# Fitting a nanobody to the surface of ThiS

A small protein offers a binder little surface to hold. Covering its nonpolar side chains is favorable, but any polar group buried alongside them loses its water and needs a new hydrogen-bonding partner. Here a nanobody faces that problem on the sulfur carrier protein ThiS from Vibrio. None of these binders has been made or assayed, so all structures and binding effects are computed predictions.

The target sequence is: MSEIHIIINEQSQRVNAGASLKNIIQQFSLPEVGCVFAINNTVVPRSDWPTTCLNEGDAISLFQAIAGG

The starting nanobody is: QVQLVESGGGLVQAGGSLRLSCAASGFTGPPTDMAWFRRAPGKEREFVAAIRWSTGTTFYTDSVKGRFTISRDHAKNTVSLQMNSLRPEDTAVYYCAAFVRLSPNSPFDTLSYWGQGTRVTVSA

Predicted complex (target, then binder):
């Protein structure tokens, strides 16, 4: 199994080829509740996280809907 | 203190247009992204659109693609949402958000700042 490089919040990360967005969220302990994830420019609905696979060079963007301060 | 102030909401007939604006102040550095979310009565806040501050790259939820346009004005520190072809389903309170990286050593730590919201009502 080879690794691929993806970008999460502007930083390169190595993950296994064939990893799904759900796998990536779990691997990096990314927040799930109240969060919107996009791969490149496409928002990925939560129901699609387990079946949406990443490719070399993909960029993951995270937008939290929880109020901060 | 960081402040986000929305404006431009109102009552409009279906098929009409509105332009929302969000003025941002109090940041020590630029946000990574700014976005619009909305909350319809009885629903949770949902993502509408975002713009990457540095590059101008835009992101849209599917239901607004082709109808809404997010844009930024670096000189005024504002983000705008042009909403065309409005539908009753677009009725919601629209919130401006800004996202800031907490630490360069932790790419996953971001803070979000939110405005008070501006009400948009689209009548049939």
């Amino acid at each position: 199994m080879s690794e691929i490089h993806i970008i999460i919040n502007e930083q390169s990360q190595r993950v296994n080829a064939g990893a799904s967005l759900k796998n990536i969220i779990q691997q990096f302990s990314l927040p799930e509740v109240g969060c919107v994830f996009a791969i490149n420019n496409t928002v990925v609905p939560r129901s699609d996280w387990p079946t949406t696979c990443l490719n070399e060079g993909d960029a993951i963007s995270l937008f939290q809907a929880i109020a901060g301060g | 203190q960081v402040q986000l102030v929305e404006s431009g909401g109102g009552l409009v007939q279906a098929g009409g247009s509105l332009r929302l604006s969000c003025a941002a102040s109090g940041f020590t550095g630029p946000p990574t992204d700014m976005a619009w979310f909305r909350r319809a009565p009885g629903k949770e806040r949902e993502f509408v659109a975002a713009i990457r501050w540095s590059t101008g790259t835009t992101f849209y939820t599917d239901s607004v693609k082709g109808r809404f346009t997010i844009s930024r004005d670096h000189a005024k520190n504002t983000v705008s949402l042009q909403m065309n072809s409005l539908r009753p389903e677009d009725t919601a309170v629209y919130y401006c958000a800004a996202f800031v990286r907490l630490s360069p050593n932790s790419p996953f730590d971001t803070l979000s700042y939110w405005g008070q919201g501006t009400r948009v009502t689209v009548s049939a």

Residues are numbered sequentially along each chain, without an antibody numbering scheme. Each mutant is built from the best design so far, called the parent, and compared with it.

## The binder's CDR loops

In the Thr55Ser/Leu111Val/Ser112Val mutant, predicted recognition of the target is about equal to the parent's. The swaps trim a methyl group from CDR2, shorten a nonpolar side chain in CDR3 and replace its neighbor's hydroxyl with hydrocarbon. Neither design can be placed reliably on ThiS, so contacts cannot explain the result. The starting design remains the parent.

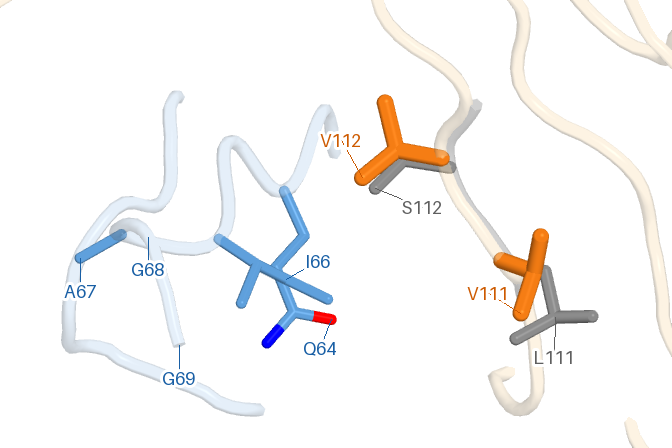
Binder swaps Ser112Val and Leu111Val near target Gln64 and Ile66 to Gly69, with old side chains gray, new ones orange and target residues blue. Each close-up shows one of several predicted models, with close polar atoms joined by dashes; the text follows the consensus of the predictions, so the two can differ.

Pro107Gly/Leu111Ile/Tyr113Asn, compared with the parent, produces looser predicted binding. Glycine frees a backbone that proline restrains, and asparagine removes an aromatic ring, so CDR3 may become less ordered. Both designs lack a dependable binding position against which to check that idea, and the swaps are dropped.

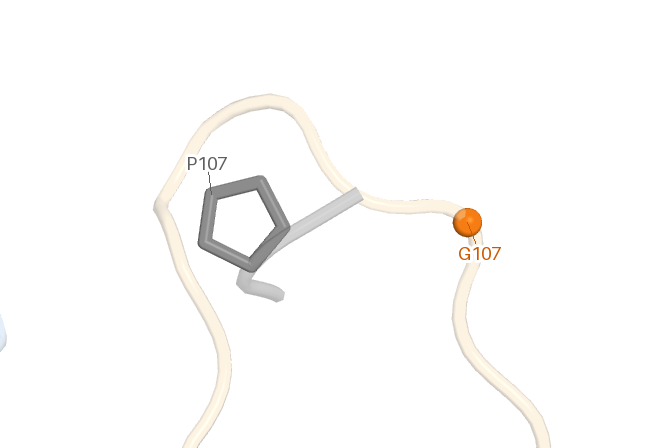
Binder swap Pro107Gly, with the parent laid onto the mutant's pose and no target residue near enough to draw.

If Asp33Leu/Arg52His/Phe99Gln is tested, it is expected to come out far ahead of the parent. A well-defined complex now appears. Binder Leu33, in CDR1, lies against target Phe63. Binder His52, in CDR2, rests on target Asn9 and Glu10 and hydrogen-bonds to target Ser61. In CDR3, Gln99 also meets the Phe63 ring and hydrogen-bonds to the target backbone at Leu62 and Gln64.

Leucine plausibly suits an aromatic neighbor better than charged aspartate does, while glutamine's amide can both donate and accept hydrogen bonds along a strand. The swaps share the credit, and this mutant becomes the parent.

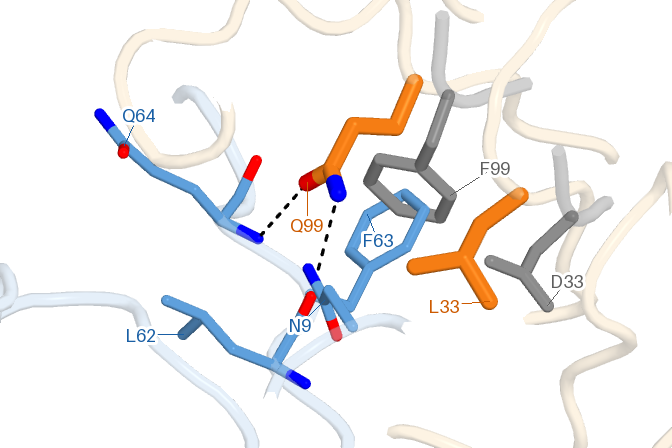
Binder swaps Phe99Gln and Asp33Leu beside target Asn9, Leu62, Phe63 and Gln64.

Ala35Pro/His52Ala/Ser112Leu is predicted to impair binding severely. In the parent, binder Ala35 touches target Phe63, binder His52 bonds to target Ser61, and binder Ser112 bonds to the backbone of target Gln64. The new side chains cannot form those hydrogen bonds, and proline may distort the binder's own strand. The complex loses its definition, and the parent stays.

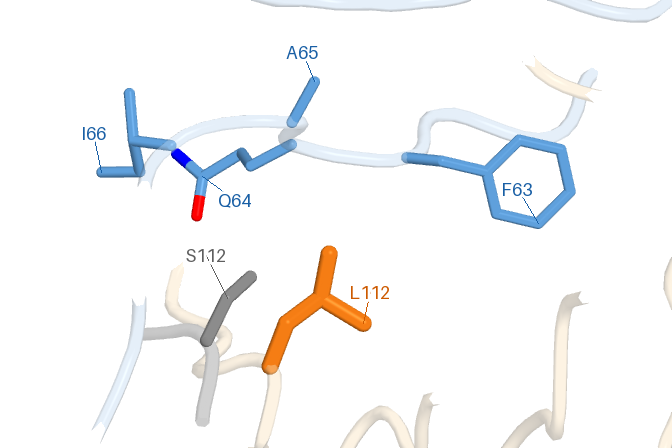
Binder swap Ser112Leu beside target Phe63, Gln64, Ala65 and Ile66.

## Around target Glu10 and Gln64

In the Thr55Gln/Ala98Leu/Thr110Asn mutant, modelled recognition is much poorer than the parent's. Binder Thr55 originally touches and hydrogen-bonds to target Glu10, while binder Ala98 and Thr110 only graze target Phe63 and Gln64, respectively. Glutamine may be too long to preserve the bond, or leucine may crowd the base of CDR3. The mutant has no reliable placement to distinguish these possibilities and is set aside.

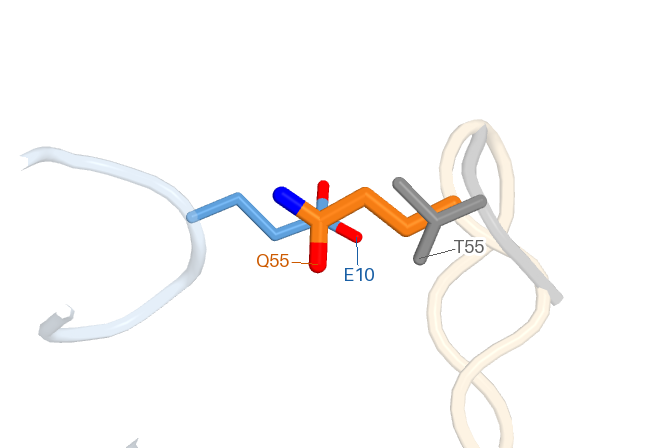
Binder swap Thr55Gln near target Glu10, with the mutant laid onto the parent's pose.

Thr55Ser/Pro107Ala/Thr110Val, compared with the parent, produces tighter predicted binding. Binder Ser55 keeps the hydrogen bond to target Glu10 with less packing, although neighboring Ser54 loses its own bond to that residue. Binder Ala107 only brushes target Gln11 and Gln13, whereas proline sat against Gln11.

In return, binder Val110 settles against target Gln64, and binder Phe108 gains contact with target Gln13. Replacing threonine's hydroxyl with a methyl group may improve packing, and removing proline may let the loop adjust. All three swaps pass into the new parent.

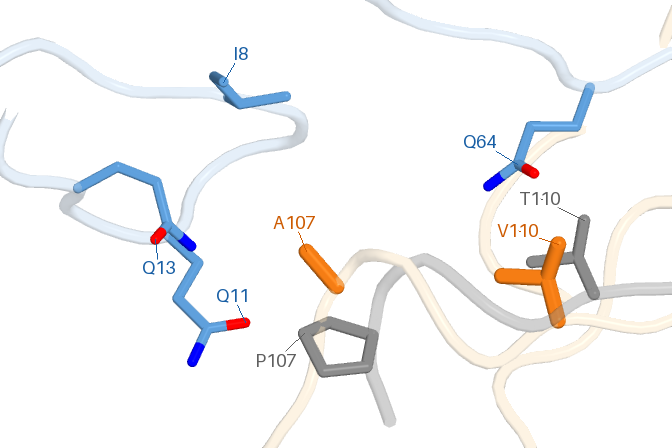
Binder swaps Pro107Ala and Thr110Val with target Ile8, Gln11, Gln13 and Gln64.

If His52Arg/Gln99Phe/Val110Thr is tested, it is expected to fall far behind the parent. These swaps restore starting residues, and the binding position becomes uncertain again, so binder Leu33 is evidently not enough to hold it. Phenylalanine cannot reproduce glutamine's bonds to the target backbone, and arginine may fit poorly beside target Ser61. The parent is retained.

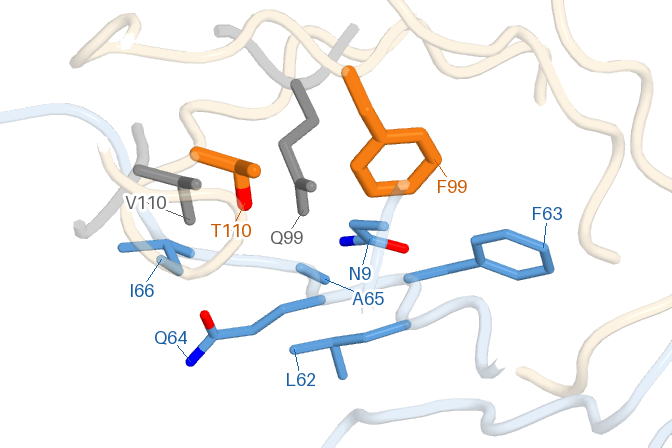
Binder swaps Gln99Phe and Val110Thr near target Asn9 and Leu62 to Ile66.

Phe59Ser/Gln99Tyr greatly impairs predicted binding. The nanobody docks differently in this model. Binder Phe59 covers target Ala38, Asn41 and Ser61 in the parent, whereas Ser59 touches target Val43 and bonds to its backbone. Binder Tyr99 lies against target Val36, Phe63, Gln64 and Ala65 but lacks glutamine's hydrogen bonds. The new contacts apparently fail to repay the lost ones, and neither swap is kept.

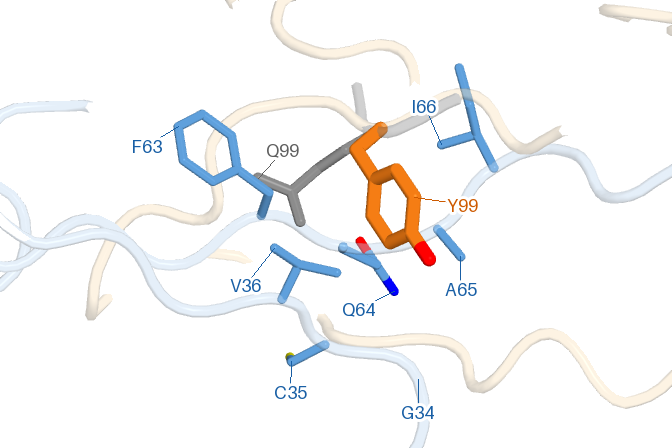
Binder swap Gln99Tyr near target Val36 and Phe63 to Ile66, with the parent laid onto the mutant's pose.

In the Gly29Leu/Ser112Ile mutant, predicted recognition is improved over the parent's. Binder Ser112 bonds to the backbone of target Gln64 and touches Ile66, while isoleucine instead spreads across target Phe63, Gln64 and Ala65. Elsewhere, binder Arg101 gains a bond to the backbone of target Asn9 and contact with Gln11. Binder Tyr60 loses its backbone bonds to target Asn41 and Val43, and binder Trp114 loses its bond to target Ile66.

Burying more nonpolar surface may outweigh those losses. Binder position 29 makes no lasting target contact with either residue, though an indirect contribution remains possible. This mutant becomes the parent.

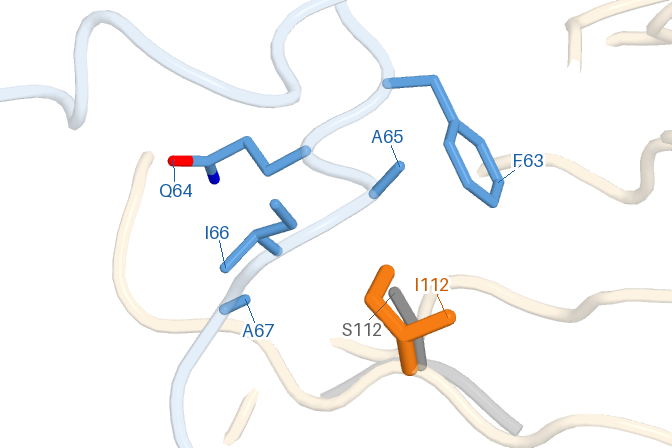
Binder swap Ser112Ile beside target residues Phe63 to Ala67.

## The contact faces of CDR2 and CDR3

Ser54Pro/Thr57Asn/Phe59Ile, compared with the parent, produces much looser predicted binding. Binder Ser54 and Thr57 only skim target Glu10 and Asn41, but binder Phe59 presents a broad ring to target Ala38, Asn41 and Ser61. Isoleucine may cover that patch poorly, or proline may bend CDR2. No dependable complex emerges, and the parent stands.

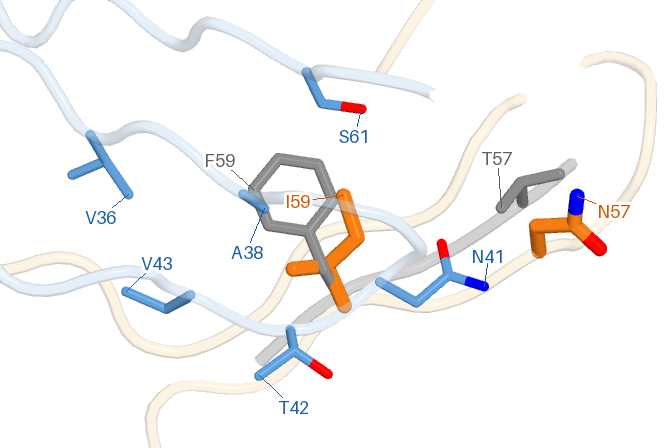
Binder swaps Phe59Ile and Thr57Asn near target Ala38, Asn41, Val43 and Ser61.

If Arg101Gln/Phe108Thr is tested, it is expected to come out behind the parent. Binder Phe108 nestles among target Ile8, Gln13, Phe28, Leu30 and Leu62, a largely nonpolar group. Threonine keeps the main-chain bond to target Gln64 but trades that packing for contact with target Pro31. Binder Gln101 loses arginine's bonds to target Asn9 and Gln11. Backbone bonds from binder Thr58 and Tyr60 to the target's Asn41 loop appear and may soften the loss, but the mutant is not retained.

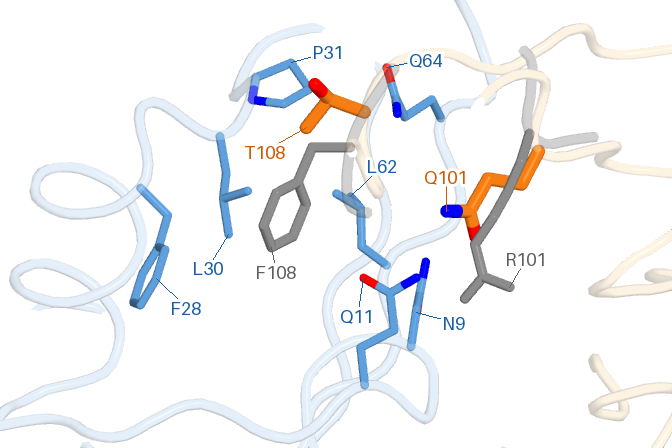
Binder swaps Phe108Thr and Arg101Gln with target Asn9, Gln11, Phe28, Leu30, Pro31 and Leu62.

Ser55Asn/Gln99Thr/Phe108Met sharply weakens modelled binding. Threonine is probably too short to reach the target backbone as binder Gln99 does. Methionine gives up the flat ring beside target Phe28, and asparagine alters the group facing target Glu10. With the mutant's placement uncertain, no single cause can be assigned, and the parent continues.

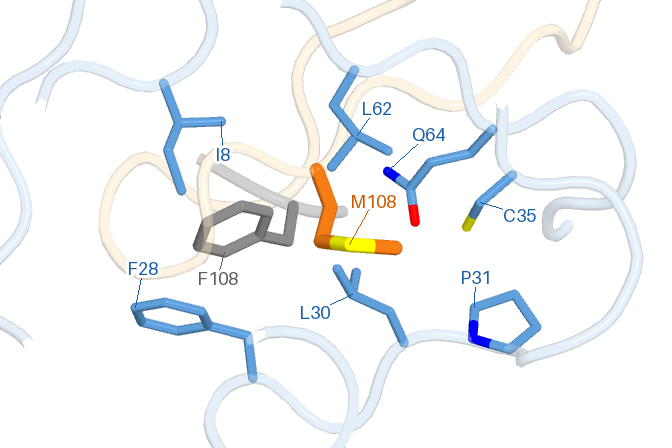
Binder swap Phe108Met among target Ile8, Phe28, Leu30 and Leu62, with the mutant laid onto the parent's pose.

In the Ala107Pro/Val110Thr/Leu111Lys mutant, computed recognition is far poorer than the parent's. Binder Pro107 regains contact with target Gln11, while binder Arg101 loses its packing there and its bond to target Asn9. Binder Thr110 hydrogen-bonds to target Gln64 in place of valine's packing, and binder Lys111 abandons leucine's contact with target Gly69. This stretch seems to prefer nonpolar contact, though proline may also contribute to the loss. The swaps are discarded.

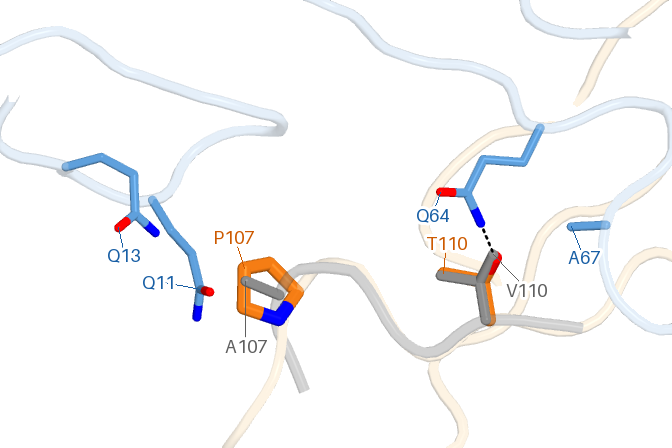
Binder swaps Val110Thr and Ala107Pro with target Gln11, Gln13, Gln64 and Ala67.

Ser55Lys/Val110His/Ile112Leu, compared with the parent, produces far looser predicted binding. Lysine could in principle pair with target Glu10, yet no well-defined complex forms. Histidine may be too bulky beside target Gln64, and leucine, which branches differently from isoleucine, may fit less well against target Phe63. These effects cannot be separated, and the parent is unchanged.

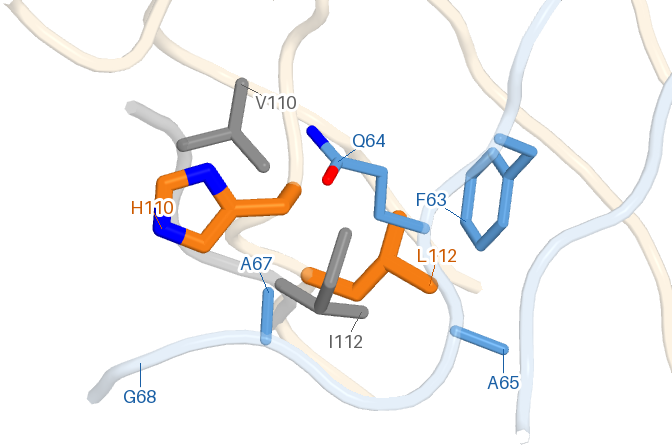
Binder swaps Ile112Leu and Val110His near target Phe63, Gln64 and Ala65, with the mutant laid onto the parent's pose.

If Ala98Thr/Arg101Tyr/Ser106Leu is tested, it is expected to trail the parent by a wide margin. None of the new side chains holds a steady target contact, and binder His52 loses its packing against target Ser61. Binder Ala98 and Ser106 contribute little contact in the parent, which points toward arginine's lost bonds to target Asn9 and Gln11. However, the mutant containing Arg101Gln also loses them and suffers less, so contacts explain this drop only partly. The parent stays.

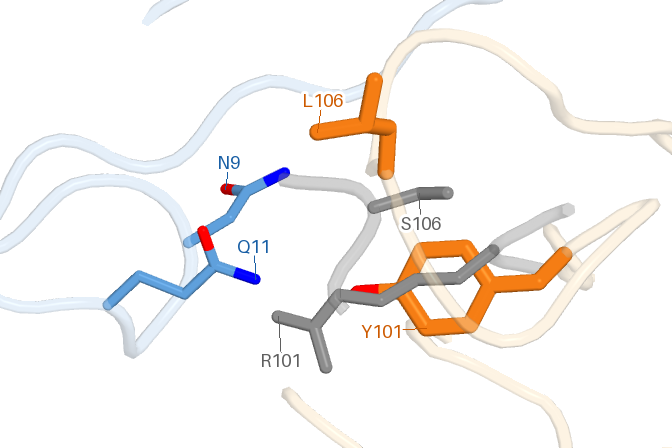
Binder swaps Arg101Tyr and Ser106Leu near target Asn9 and Gln11.

Phe59Trp/Phe108Tyr is predicted to impair binding greatly. Both positions remain aromatic, yet the binder can no longer be placed with confidence. Tryptophan may overfill the space by target Ala38, or tyrosine may bring an unpartnered hydroxyl among target Ile8, Phe28 and Leu62. The parent keeps both phenylalanines.

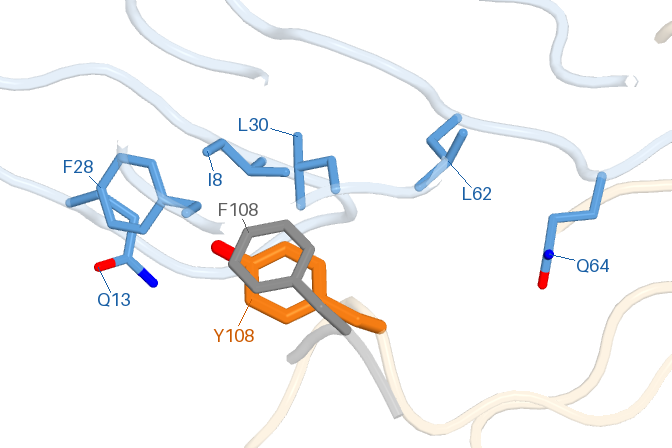
Binder swap Phe108Tyr among target Ile8, Gln13, Phe28, Leu30, Leu62 and Gln64.

## The whole interface

The best design carries Gly29Leu/Asp33Leu/Arg52His/Thr55Ser/Phe99Gln/Pro107Ala/Thr110Val/Ser112Ile. It is predicted to bind far better than the starting nanobody, through a confidently modelled interface.

Its sequence is: QVQLVESGGGLVQAGGSLRLSCAASGFTLPPTLMAWFRRAPGKEREFVAAIHWSSGTTFYTDSVKGRFTISRDHAKNTVSLQMNSLRPEDTAVYYCAAQVRLSPNSAFDVLIYWGQGTRVTVSA

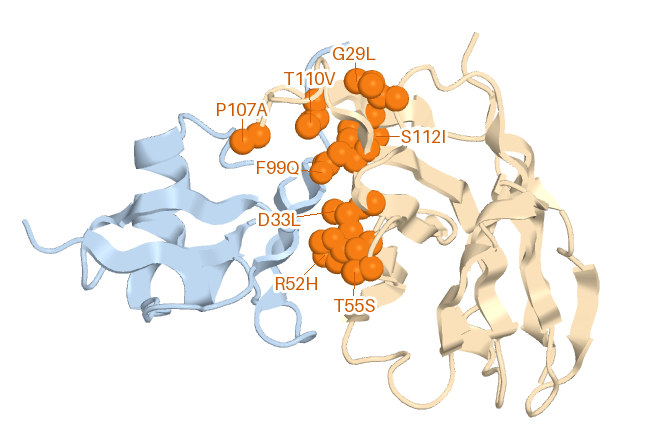
The final complex, with the target pale blue, the binder pale orange and side chains that differ from the start as orange spheres.

The predictions favor a binder that surrounds target Phe63 with nonpolar side chains, here Leu33, Ala35, Phe37, Ala97 and Ile112, while Gln99 hydrogen-bonds to the adjacent target backbone. They favor phenylalanine at binder position 108, against target Ile8, Phe28, Leu30 and Leu62, and at position 59, over target Ala38. Binder Val110 and Leu111 extend the packing toward the target's tail. At the polar edge formed by target Asn9, Glu10 and Gln11, the preferred partners are binder His52, a small hydroxyl side chain at 55, and Arg101.

The predictions disfavor mutants that replace binder Gln99, resize either of those phenylalanine rings, lengthen residue 55, or put polar side chains at 110 and 111. Because every swap is made alongside others, these preferences are inferred from combinations. Together they suggest that ThiS favors closely fitted nonpolar side chains, bordered by hydrogen-bonding groups of suitable reach.